# Fitting a minibinder to a succinyltransferase-like protein

The target is a succinyltransferase-like protein from Terracoccus luteus, or possibly one domain of it. The binding site spans an arginine-rich helix near its N-terminus and a neighbouring surface of loops.

Target sequence: MDARSLRRRAATRLRVRLEQARAQALTLRFAGVRVHPRARLARGVRVDVAPGGRLVLGPCAVAGGTVIEVGPAGRLELLGDFVGPGSVVVARRSVRVGPGTLVAEMCVLRDSDHARASDGTIDPVAHDSAPVTVGAHCWLGARVTVLKGVSLGDGSTAGAGAVITRDVAAGSTVVGVPARALGGDGG

Starting binder, a helical design of 68 residues: SIEEALEVVKEVGKEHGDPVILRFSRMALKAFEKGNRDFARQVLRTLYQYISMNYDLSDEAEEVLESL

The binder's helices 2 and 3 lie against the target's loops, which carry F82, L102 and W139, while the stretch after helix 3 meets the target's helix. All structures and binding outcomes here are computed, and none has been measured. Each mutant is compared with the template, meaning the best design so far, and every substitution is in the binder.

## Helix 3 beside F82 and W139

Will Q49H let the binder engage the target more strongly?

Result: No, it is predicted to bind less strongly. The binder's Q49, on helix 3, rests against the target's F82, whereas histidine only grazes F82 and E105. The rigid ring may follow this surface less well than a flexible glutamine, and small gains elsewhere do not rescue the mutant.

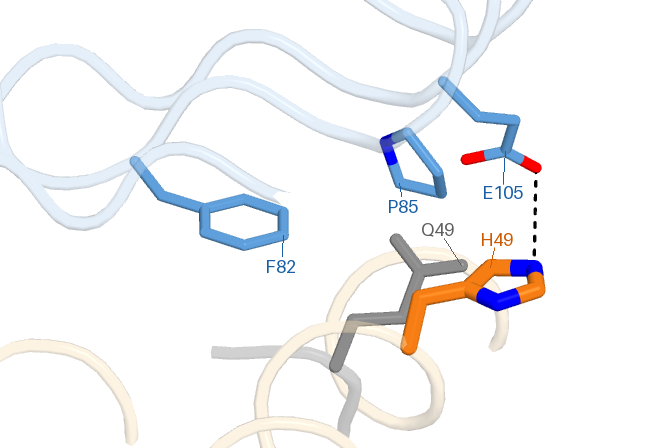
Q49H beside the target's F82, P85 and E105, with the old side chain gray, the new one orange and target residues blue. Throughout, dashed lines are the polar contacts of just the one model drawn; only those that persist from model to model count as bonds in the text.

If V43Y/Q49K were made, would binding suffer?

Result: Yes, predicted binding suffers badly. The binder's V43, also on helix 3, sits against the target's W139; tyrosine keeps that contact and reaches T157. Lysine at 49 keeps F82 and adds P85. However, the binder's M27 loses W139, and its M53 loses a backbone hydrogen bond to the target's R15. The bulky tyrosine may crowd its neighbours, but this pair cannot separate the two effects.

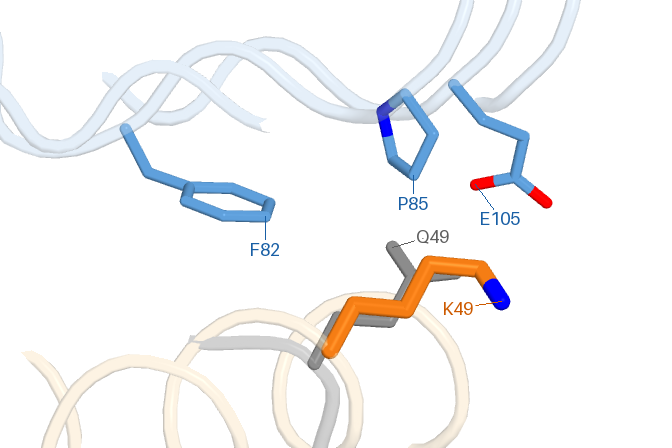
The Q49K substitution with the target's F82, P85 and E105.

Does the binder bind better with V43W?

Result: No, it is modelled to bind far worse. Tryptophan touches the target's W139 as valine does, but the binder's M27 and F39 both lose their hold on that ring. A large aromatic at 43 probably disrupts the group of side chains around W139, which would also fit the tyrosine mutant.

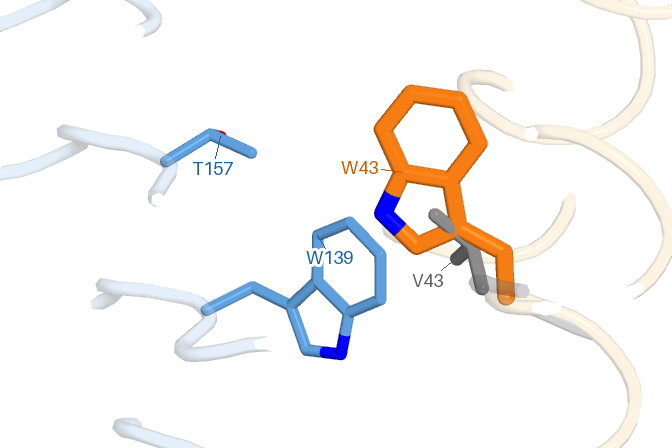
V43W with the target's W139 and T157.

How does Q49E affect binding?

Result: Predicted binding is impaired. Glutamate has nearly the shape of glutamine, keeps the contact with the target's F82 and adds P85. It also places a negative charge close to the target's E105, and that repulsion is the likely cost.

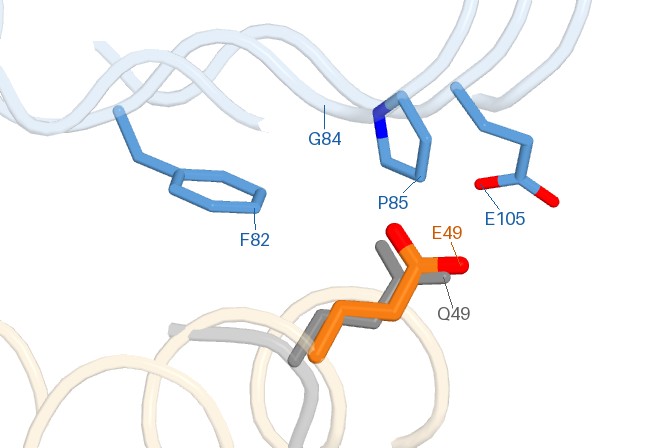
Q49E with the target's F82, P85 and E105.

Will Q42L strengthen the binder's grip?

Result: No, the expected grip is much weaker. On helix 3, the binder's Q42 lies against the target's W139 and A160 and hydrogen bonds to the A160 backbone. Leucine cannot make that bond and hardly reaches either residue, and the binder's M53 again loses its bond to the target's R15. The glutamine appears to be a polar anchor, so the starting design remains the template.

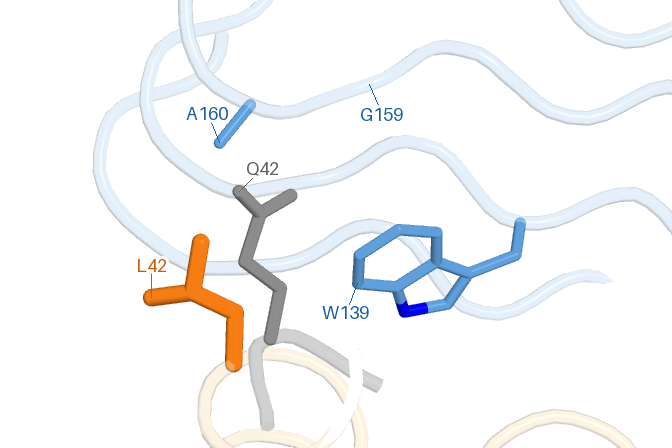
Q42L with the target's W139, G159 and A160.

## Helix 2 and the loop after helix 3

Would binding suffer with V20T?

Result: No, predicted binding actually improves. The binder's V20, on helix 2, nestles against the target's D81 and L102. Threonine is about the same size and keeps both contacts, while its hydroxyl hydrogen bonds to D81. Giving that carboxylate a polar partner plausibly explains the gain, and a hydrogen bond also appears between the binder's Q49 and the target's E105. V20T joins the template.

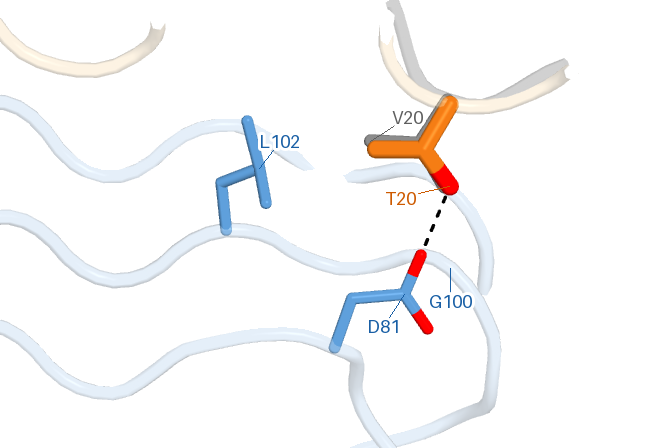
V20T with the target's D81, G100 and L102.

Is binding better with D56A?

Result: Yes, it is predicted to be better. In this template, the binder's loop residue D56 leans on the target's R9 without forming a salt bridge. Alanine fits against both R8 and R9, and the binder's M53 picks up the target's V62. Removing an acid beside arginines might seem costly, but a small methyl group may sit more comfortably along their hydrocarbon stems. The template now carries V20T/D56A.

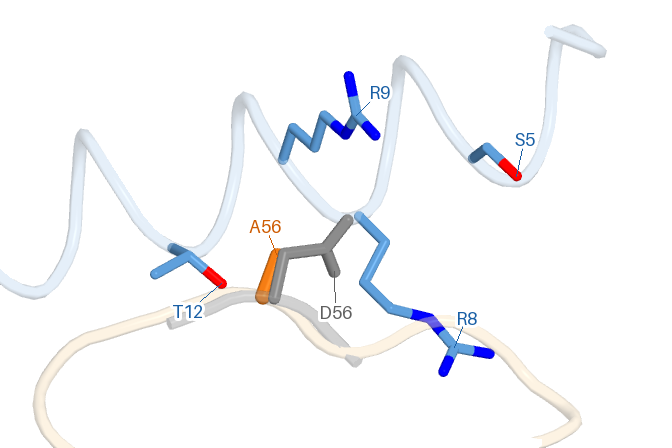
D56A with the target's R8, R9 and T12.

What does Y55N do to binding?

Result: It impairs binding in the prediction. At this loop position, tyrosine and asparagine both just brush the target's T12, so the contacts do not explain the loss. The template keeps Y55.

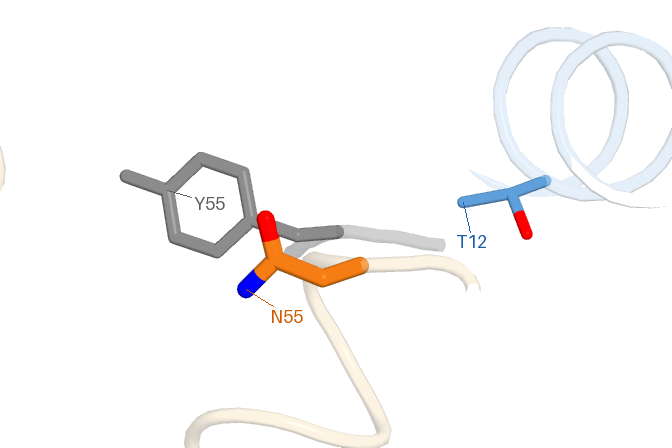
Y55N with the target's T12.

## The end of helix 3 and its surroundings

Will Y50V make the binder engage more strongly?

Result: No, it is expected to engage about as strongly. The binder's Y50, late in helix 3, covers the target's D81, F82 and L102. Valine keeps the two hydrophobic partners and gives up D81, which now has the binder's like-charged D18 nearby. The aromatic ring seems dispensable, but with no gain the template stays as it is.

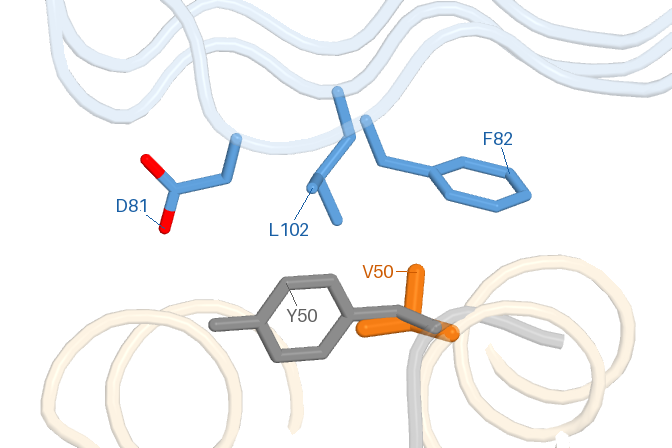
Y50V with the target's D81, F82 and L102.

If Y50M/S52A were made, would binding suffer?

Result: No, predicted binding holds steady. Methionine at 50 retains only F82 of the tyrosine's target partners, and the binder's D18 is again close to the target's D81. Position 52 hydrogen bonds to the target's R15 through its backbone, which alanine can do just as serine does. Neither substitution is carried forward.

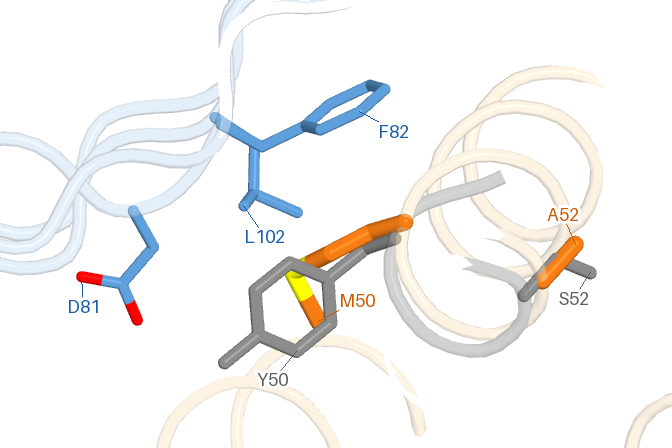
Y50M/S52A with the target's D81, F82 and L102.

Does the binder do better with N54S?

Result: No, modelled binding is about the same. The binder's N54, at the end of helix 3, hydrogen bonds to the target's R40, and serine does too. Either small polar residue appears adequate, even with the binder's D18 near the target's D81 once more. N54 stays.

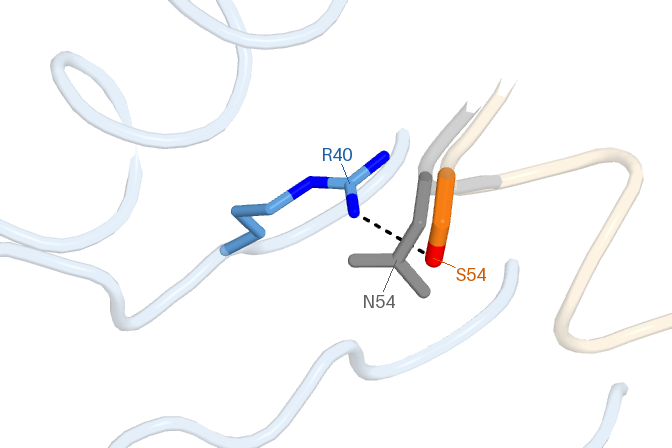
N54S with the target's R40.

How does binding respond to F32Y/L57I?

Result: It is essentially unchanged in the prediction. Position 32, on the binder's helix 2, makes no lasting target contact with either ring. In the loop, L57 forms a backbone hydrogen bond to the target's R8, whereas isoleucine only skims that residue. The bond seems to contribute little, and the template is kept.

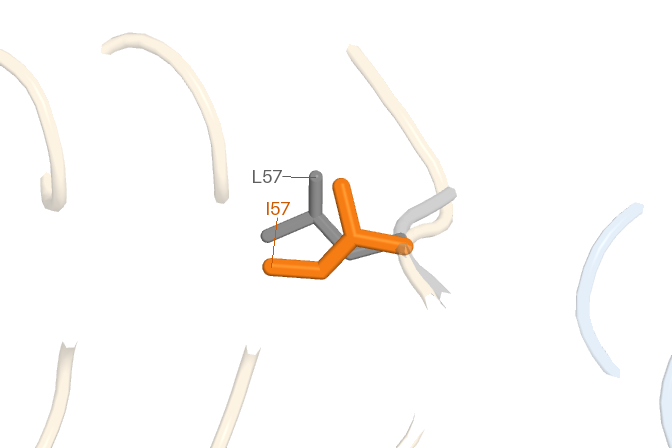
The L57I substitution, with no target residue close enough to be drawn.

## Around H137, W139 and the target's helix

Will F24A/F39W tighten the interaction?

Result: No, it is predicted to be far weaker. The binder's F24, on helix 2, spans the target's L102, H137, C138 and W139, while alanine scarcely reaches L102. On helix 3, tryptophan at 39 keeps the phenylalanine's contacts with W139 and T157 and adds G159. The binder's T46 also loses L102 and its hydrogen bond to W139. The gap left by F24 is the likelier cause, although neither substitution is tested alone.

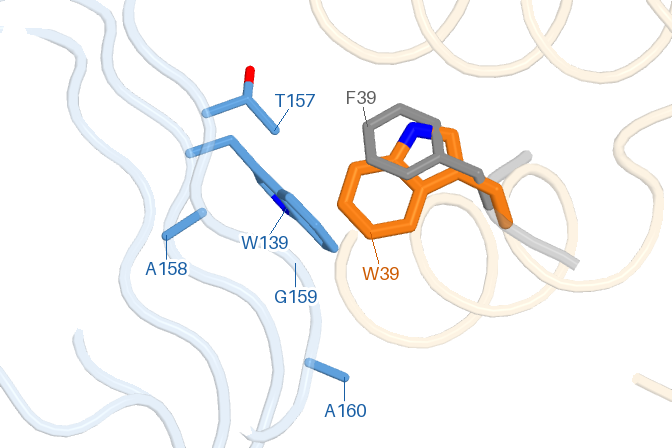
The F39W substitution with the target's W139, T157 and G159.

Would R23E/L57V harm binding?

Result: No, binding is expected to hold steady. The binder's R23, on helix 2, lies against the target's H137 and hydrogen bonds to it. Glutamate does both despite its opposite charge, perhaps because histidine can either donate or accept a hydrogen bond. Valine at 57, like isoleucine, gives up the backbone bond to the target's R8, and the binder's F24 slips off H137. The template is unchanged.

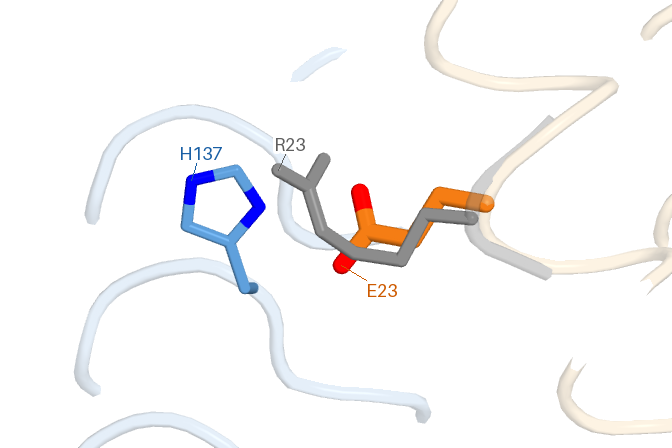
The R23E substitution with the target's H137.

Does F39S/Y55M give better binding?

Result: No, computed binding is worse. Serine at 39 makes no lasting target contact, abandoning W139 and T157, and the binder's F24 loses the target's H137. Methionine at 55 brushes the target's T12 much as tyrosine does. Lost hydrophobic cover is a plausible cause, but Y55N also lowers predicted binding, so either position could contribute.

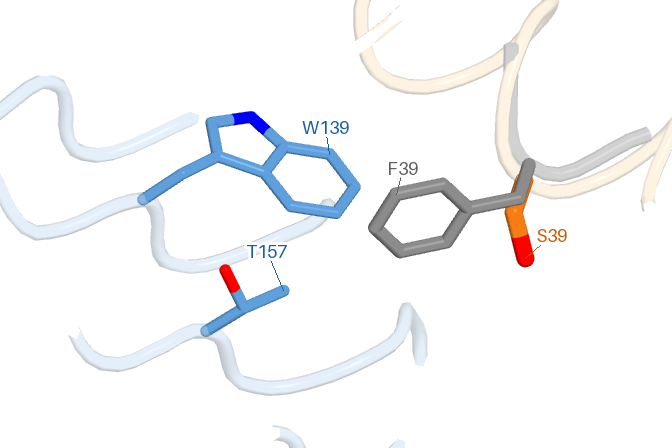
The F39S substitution with the target's W139 and T157.

What is the effect of F39M/V43L?

Result: Predicted binding improves. Methionine at 39 stays on the target's W139 and trades T157 for T173. Leucine at 43 keeps valine's contact with W139, while the binder's M27 loses its own. These aliphatic side chains may fit around the ring better than the original pair, though the credit cannot be divided. Since M27 also lets go in the V43W and V43Y/Q49K mutants, that loss alone cannot explain their decline. Both substitutions enter the template.

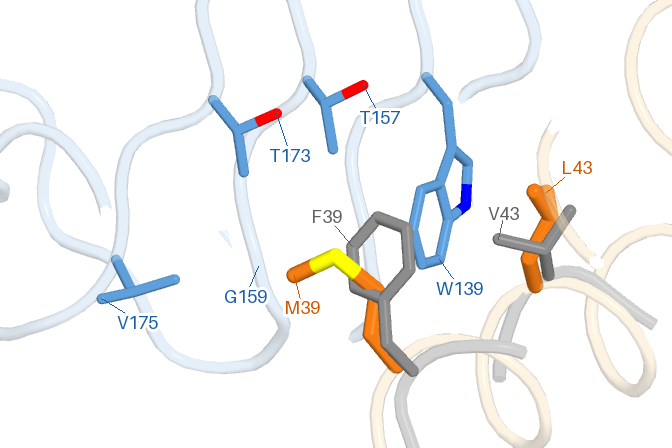
F39M/V43L with the target's W139, T157 and T173.

Will D59E let the binder engage the target more strongly?

Result: No, predicted strength is about the same. The binder's D59, on helix 4, forms salt bridges with the target's R4 and R8. The longer glutamate pairs only with R4, which appears to be enough. The template keeps D59.

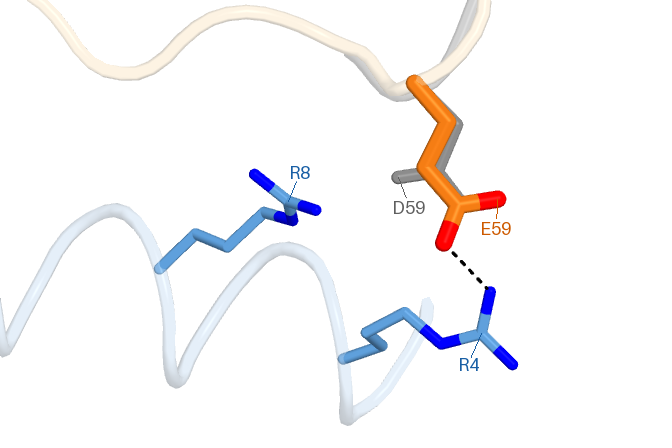
D59E with the target's R4 and R8.

## What this target wants from a binder

The best design is V20T/F39M/V43L/D56A. It has a confidently modelled interface and is predicted to bind far better than the starting design.

Final binder sequence: SIEEALEVVKEVGKEHGDPTILRFSRMALKAFEKGNRDMARQLLRTLYQYISMNYALSDEAEEVLESL

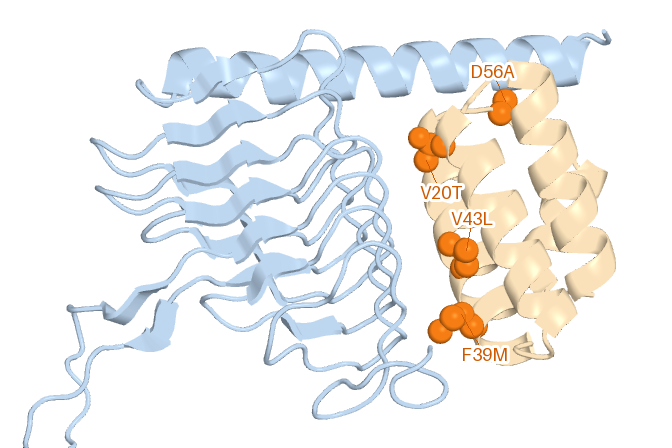
The final complex, with the target pale blue, the binder pale orange and the side chains that differ from the start shown as orange spheres.

The predictions favor a close hydrophobic fit around the target's W139 and L102. In the binder, that means keeping F24 and pairing methionine at 39 with leucine at 43. They disfavor tryptophan at 43 and, less certainly because other substitutions accompany them, tyrosine at 43, alanine at 24 and serine or tryptophan at 39. The binder's T46 and M53 also make broad contacts, though neither is varied.

Around that patch, the predictions favor well-placed polar groups: threonine at 20 for the target's D81, glutamine at 42 for the A160 backbone, and glutamine at 49 beside F82 and E105. Leucine at 42 and histidine or glutamate at 49 are best avoided. Against the target's arginine-rich helix, they favor alanine over aspartate at 56 and tyrosine over asparagine at 55, and accept either acid at 59. Binder positions 23, 32, 50, 52, 54 and 57 appear tolerant of the substitutions tried.